Single changes to a minibinder against an IclR-type helix-turn-helix protein

The target is an HTH iclR-type domain-containing protein from Marinobacter, and the sequence used may be one domain of it. The site is a mostly helical, largely nonpolar surface running from Pro9 to Glu21 and taking in Leu50, Trp55, Lys74, Val78 and Tyr82. A 63-residue minibinder meets it with two helices. All structures and outcomes here are a model's predictions, untested by experiment.

Target sequence: MSKSEATSPNRVVGTINAVVEIGFDGCSIDEIAKHAGITYHSARRALEALEAAGWVEELKQEGSNQRLWRPGKKVLGVSFAYQRHCLNRIHSIENEYTEVSGKRVKDEI

Starting binder sequence: DSELSIRAQIFLPIYLGIAKELPFSEKGKKQFLRAASRNLRRIGGESPAVEEAIEEIRRELFQ

Each variant makes one change to the binder and is compared with the working design, the best so far.

1. I14W replaces Ile14, which rests against the target's Trp55 from the binder's first helix. The change is predicted to be very harmful. The model finds no reliable placement for the binder, perhaps because the double ring is too large for the space beside Trp55.

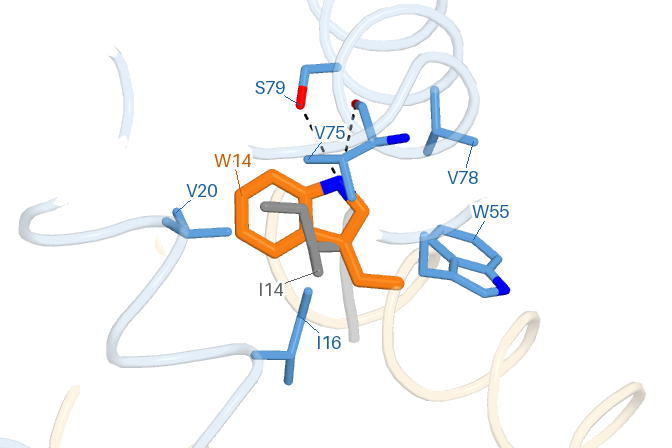
I14W near target Trp55, Val20 and Val75, with the old side chain in gray, the new one in orange and target residues in blue. Dashes in these pictures mark polar contacts in a single prediction; the text follows the consensus of the predictions, so the two can differ.

2. I14F puts a single ring in place of the same isoleucine next to target Trp55. Computed binding goes down sharply, and the binding mode is again uncertain. Both aromatic results suggest a space suited to a compact aliphatic side chain.

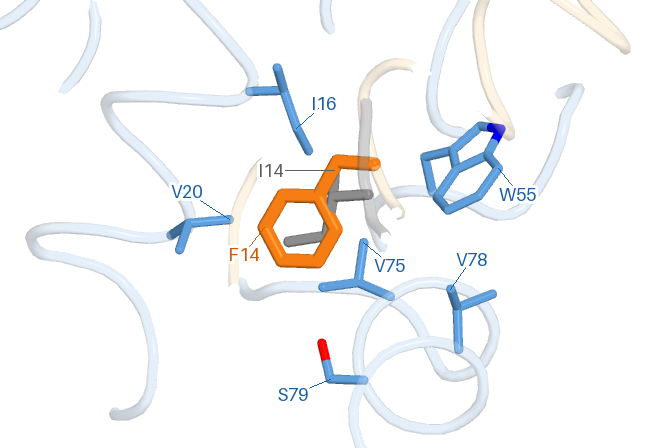
I14F with target Trp55, Val20, Val75 and Val78.

3. F32K changes Phe32, in the second helix, where it lies against target Val13. By the model, this variant is far less likely to bind. No dependable complex emerges, probably because a flexible, charged lysine is a poor cover for a nonpolar valine.

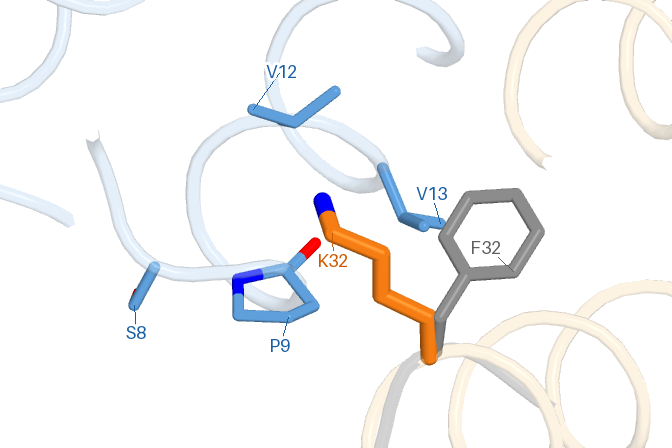
F32K, laid onto the earlier design's pose, with target Pro9, Val12 and Val13.

4. E21K reverses the charge of the binder's Glu21, which touches target Trp55 and Lys74, making a hydrogen bond to the first and a salt bridge to the second. The change is predicted to be severely harmful, leaving the binder without a settled position. Lysine cannot accept the hydrogen bond and would be expected to repel Lys74.

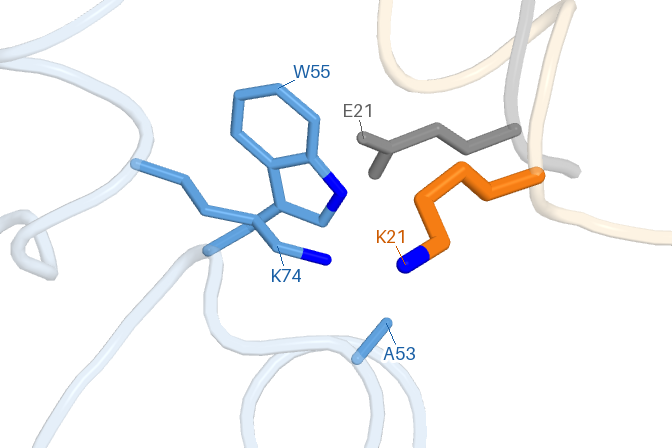
E21K with target Ala53, Trp55 and Lys74.

5. F11L alters Phe11, whose ring in the first helix spans the target's Asn17, Val20 and Glu21. Computed binding goes down. Leucine only grazes Asn17, so it seems too small to cover this stretch of helix.

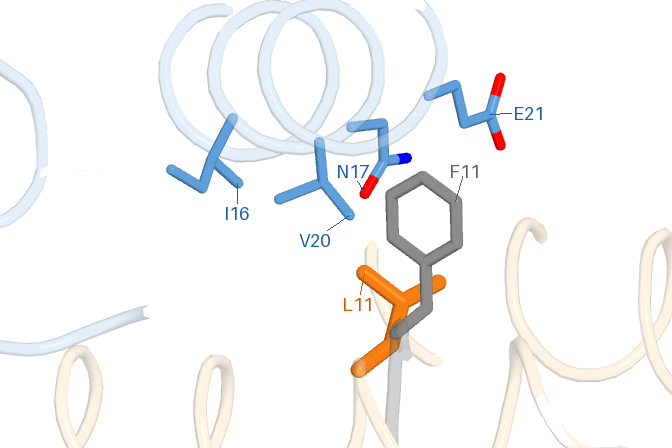
F11L with target Asn17, Val20 and Glu21.

6. G17F adds a ring at Gly17, a first-helix residue in faint contact with target Trp55. The variant is much less likely to bind, by the model, which cannot place it with confidence. The helix may pass too close to the target here to admit a ring.

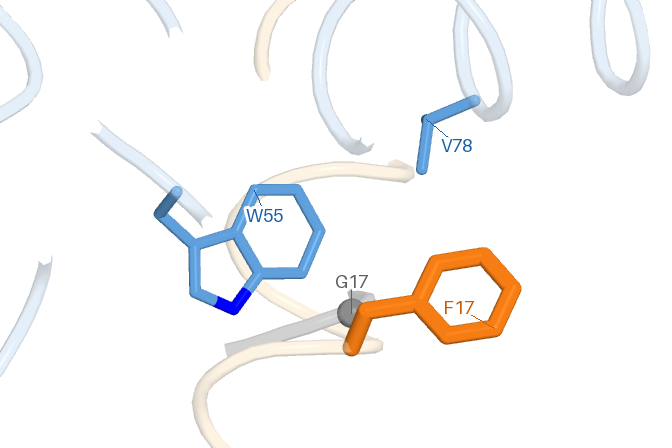
G17F with target Trp55 and Val78.

7. G17M gives the same glycine, at the edge of target Trp55, a flexible side chain. Computed binding drops steeply, with no trustworthy arrangement of the two chains. Since even methionine is not accommodated, the position probably has little spare room.

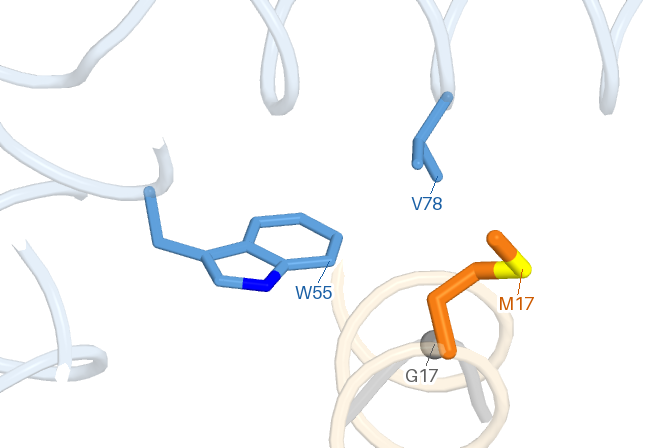
G17M with target Trp55 and Val78.

8. E21Y swaps the binder glutamate bonded to target Trp55 and Lys74 for a neutral aromatic residue. This is predicted to be highly harmful, and the complex is poorly defined. Together with E21K, it suggests that the negative charge matters, although bulk may also contribute.

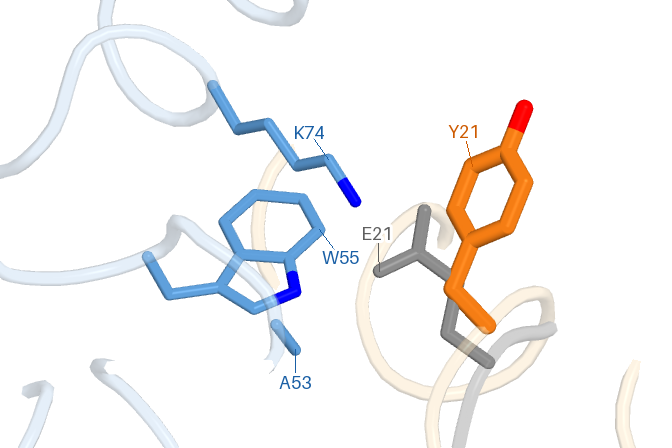
E21Y with target Ala53, Trp55 and Lys74.

9. A36N changes Ala36 in the second helix, which just brushes target Val13. By the model, the variant is less likely to bind, and its placement is uncertain. So slight a contact explains little, but asparagine favors helices less than alanine does and may unsettle this one.

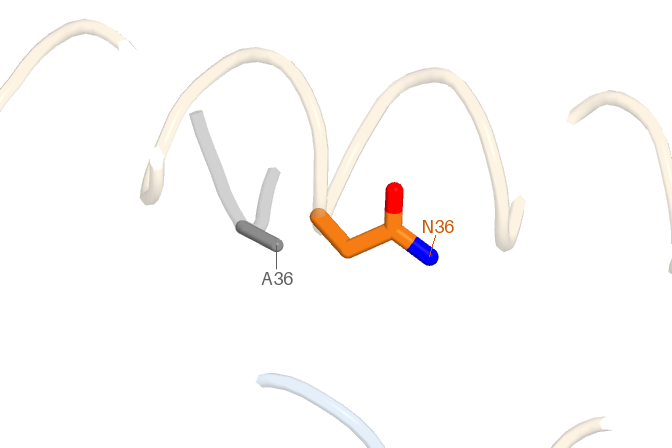
A36N, with no target residue close enough to be drawn.

10. Y15N replaces Tyr15 of the first helix, which lies on target Val13 and forms a hydrogen bond with target Asn17. Computed binding goes down a long way. No clear binding mode remains; asparagine is polar but presumably too short to make either contact.

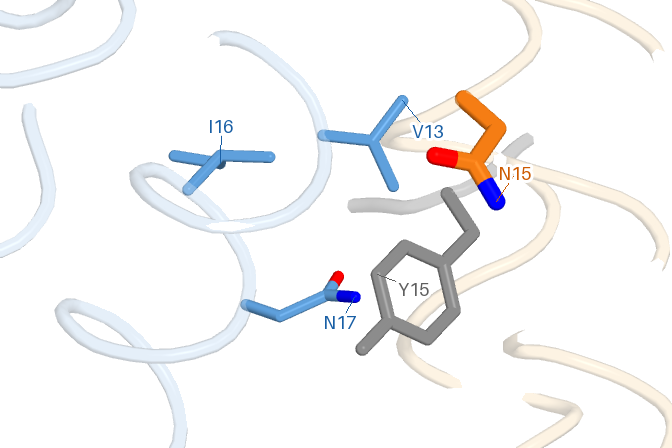
Y15N with target Val13, Ile16 and Asn17.

11. Y15M puts a long nonpolar side chain in place of that tyrosine, beside target Val13 and Asn17. The change is predicted to be harmful, though less so than Y15N. The binder's position is still doubtful, but methionine might retain some nonpolar contact while lacking the hydroxyl for Asn17.

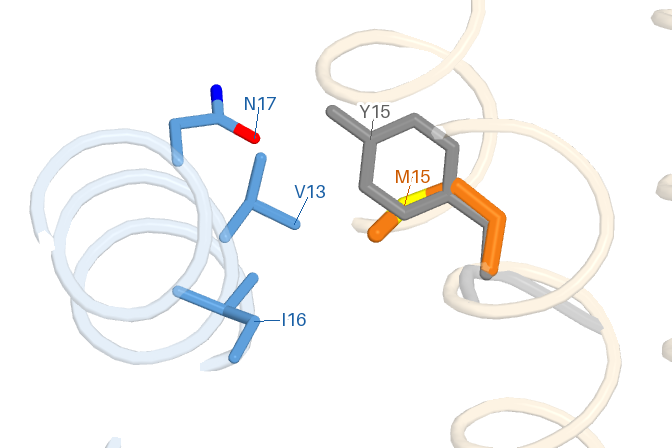
Y15M, laid onto the earlier design's pose, with target Val13, Ile16 and Asn17.

12. G28Q adds a side chain at Gly28, a second-helix residue with no lasting target contact. Computed binding goes up, and this variant becomes the working design. Gln28 forms a hydrogen bond with the backbone of target Thr7 and leans on Pro9, which probably helps secure the target's N-terminal segment. Glutamine also suits a helix better than glycine.

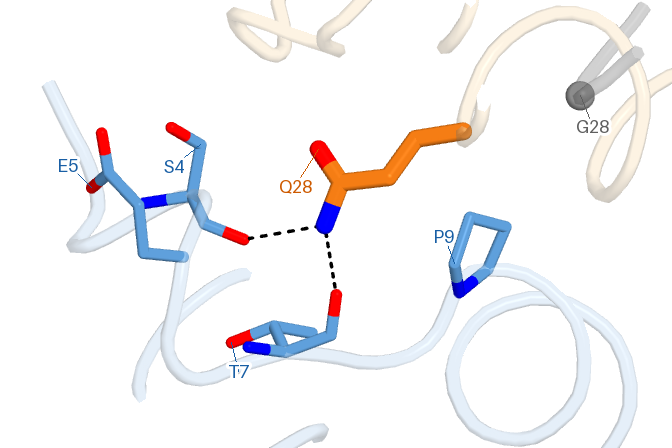
G28Q with target Glu5, Thr7 and Pro9.

13. F11Y adds a hydroxyl to the ring that covers the target's Asn17, Val20 and Glu21. The variant is less likely to bind, by the model. Tyr11 keeps the first two contacts and trades packing against Glu21 for a hydrogen bond to it. That bond may not repay the cost of taking polar groups out of water.

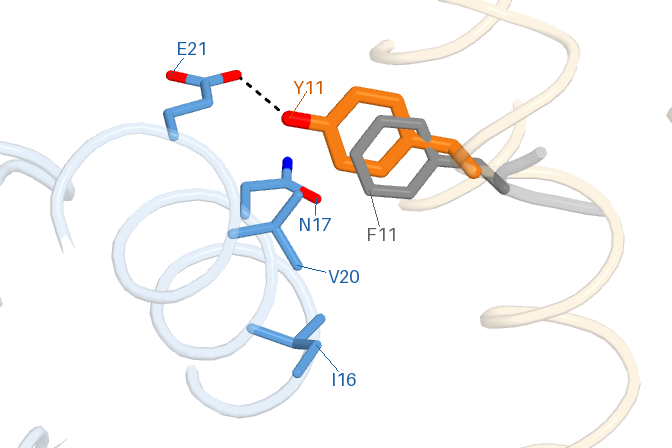
F11Y with target Asn17, Val20 and Glu21.

14. Q28L replaces the new glutamine, which touches target Pro9 and bonds to the Thr7 backbone. The change is predicted to be harmful. Leu28 makes only a glancing contact with target Asn10. The binder's Phe32 gains contact with Asn10, but its Phe24, Gln31 and Phe32 all lose Pro9, suggesting that glutamine helps hold this end of the interface in place.

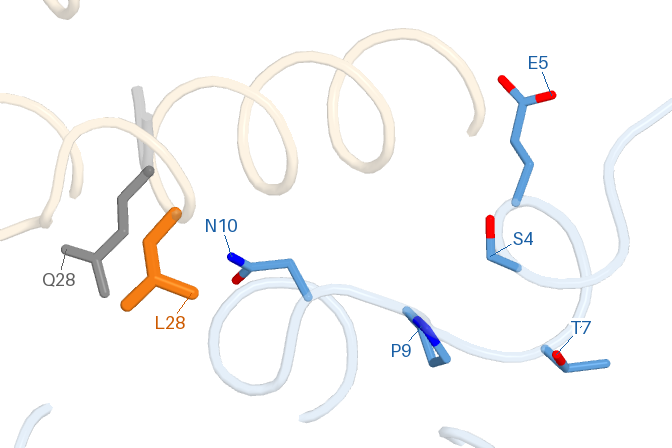
Q28L with target Thr7, Pro9 and Asn10.

15. E21D shortens the binder's Glu21, which has a hydrogen bond to target Trp55 and both packing and a salt bridge with Lys74. By the model, the variant is more likely to bind, and it becomes the working design. Asp21 keeps both polar interactions and gives up the packing against Lys74. The contacts show no obvious gain, but a shorter side chain may present the same charge with less loss of flexibility.

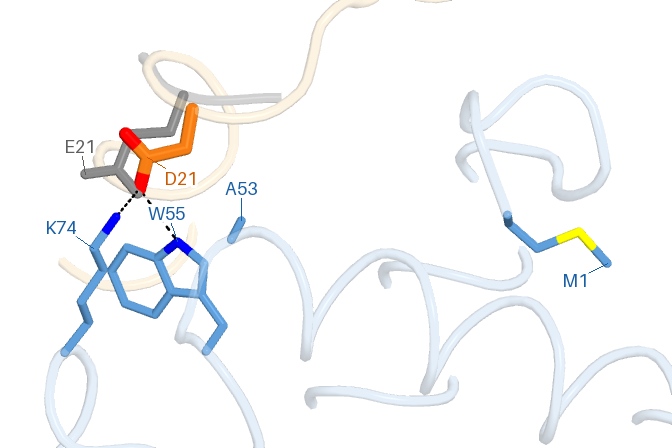
E21D with target Ala53, Trp55 and Lys74.

16. Y15I substitutes a branched aliphatic residue for the tyrosine that reaches target Val13 and Asn17. Computed binding falls sharply. Ile15 makes no persistent contact, and the binder appears to shift: its Gln9 moves from target Tyr82 to His85, and its Ile6 meets Tyr82. Binder Phe11 also loses target Glu21, and binder Asn39 loses a hydrogen bond to Asn17. All three replacements suggest that tyrosine's reach and hydroxyl are needed together.

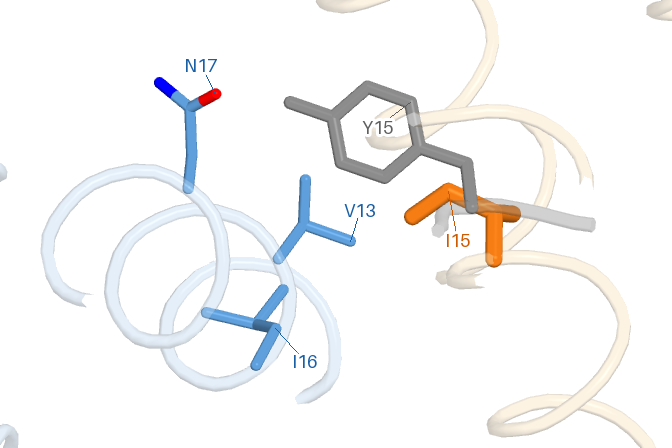
Y15I with target Val13, Ile16 and Asn17.

17. L22F enlarges Leu22, which touches target Val12 from the loop between the binder's first two helices. The change is predicted to be helpful and is carried into the working design. Phe22 lies against target Ala49, Leu50 and Ala53, and this broader nonpolar contact apparently outweighs the loss of the hydrogen bond between binder Asn39 and target Asn17.

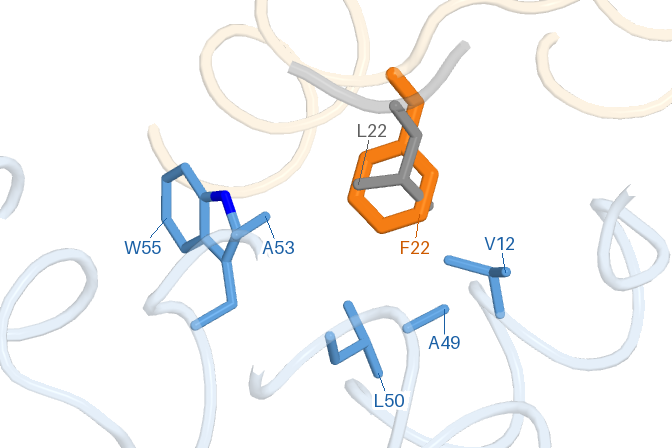
L22F with target Val12, Ala49, Leu50 and Ala53.

18. P23G changes Pro23, a loop residue with no consistent target contact. It is predicted to be harmless but brings no clear gain, so the working design keeps proline. Gly23 likewise stays off the target, which may explain the indifference, although binder Ile14 loses contact with target Val20.

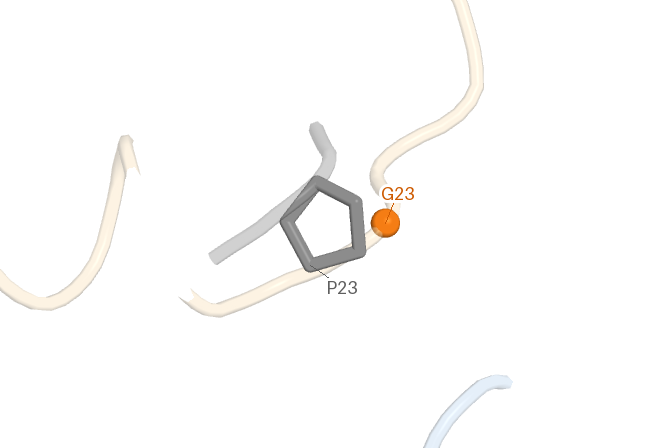
P23G, with no target residue near enough to be shown.

The best design combines G28Q, E21D and L22F. By the model, it is far more likely to bind than the starting design, and its interface is predicted with confidence.

Final binder sequence: DSELSIRAQIFLPIYLGIAKDFPFSEKQKKQFLRAASRNLRRIGGESPAVEEAIEEIRRELFQ

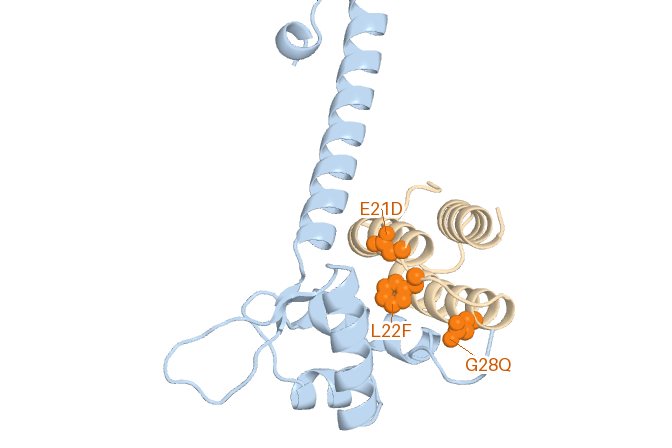
The final complex, with the target in pale blue, the binder in pale orange and the side chains that differ from the start as orange spheres.

Against this target, the predictions favor a close-fitting nonpolar core on the binder's first helix. Ile14 sits among the target's Val20, Trp55 and Val75, and glycine at position 17 appears to allow the close approach. Binder Ile18, which was not varied, meets Ile16, Leu50 and Trp55. Aromatic rings are favored on the target's first helix: phenylalanine at binder position 11 over Asn17, Val20 and Glu21, tyrosine at 15 for Val13 and Asn17, and phenylalanine at 32 over Pro9 and Val13. Phenylalanine at loop position 22 extends the contact to the target's Ala49, Leu50 and Ala53.

At the edges, the model prefers an acid at binder position 21, with aspartate ahead of glutamate, to pair with target Trp55 and Lys74. It also prefers glutamine at 28 beside target Pro9, although the hydrogen bond to Thr7 does not persist in the final complex. Binder Arg7 and Arg42 form salt bridges with the target's Glu21, but their contribution is untested.

The predictions argue against rings at binder position 14, large side chains at 17, and a positive or aromatic residue at 21. They also disfavor leucine or tyrosine at 11, the loss of tyrosine at 15, leucine at 28, lysine at 32 and asparagine at 36.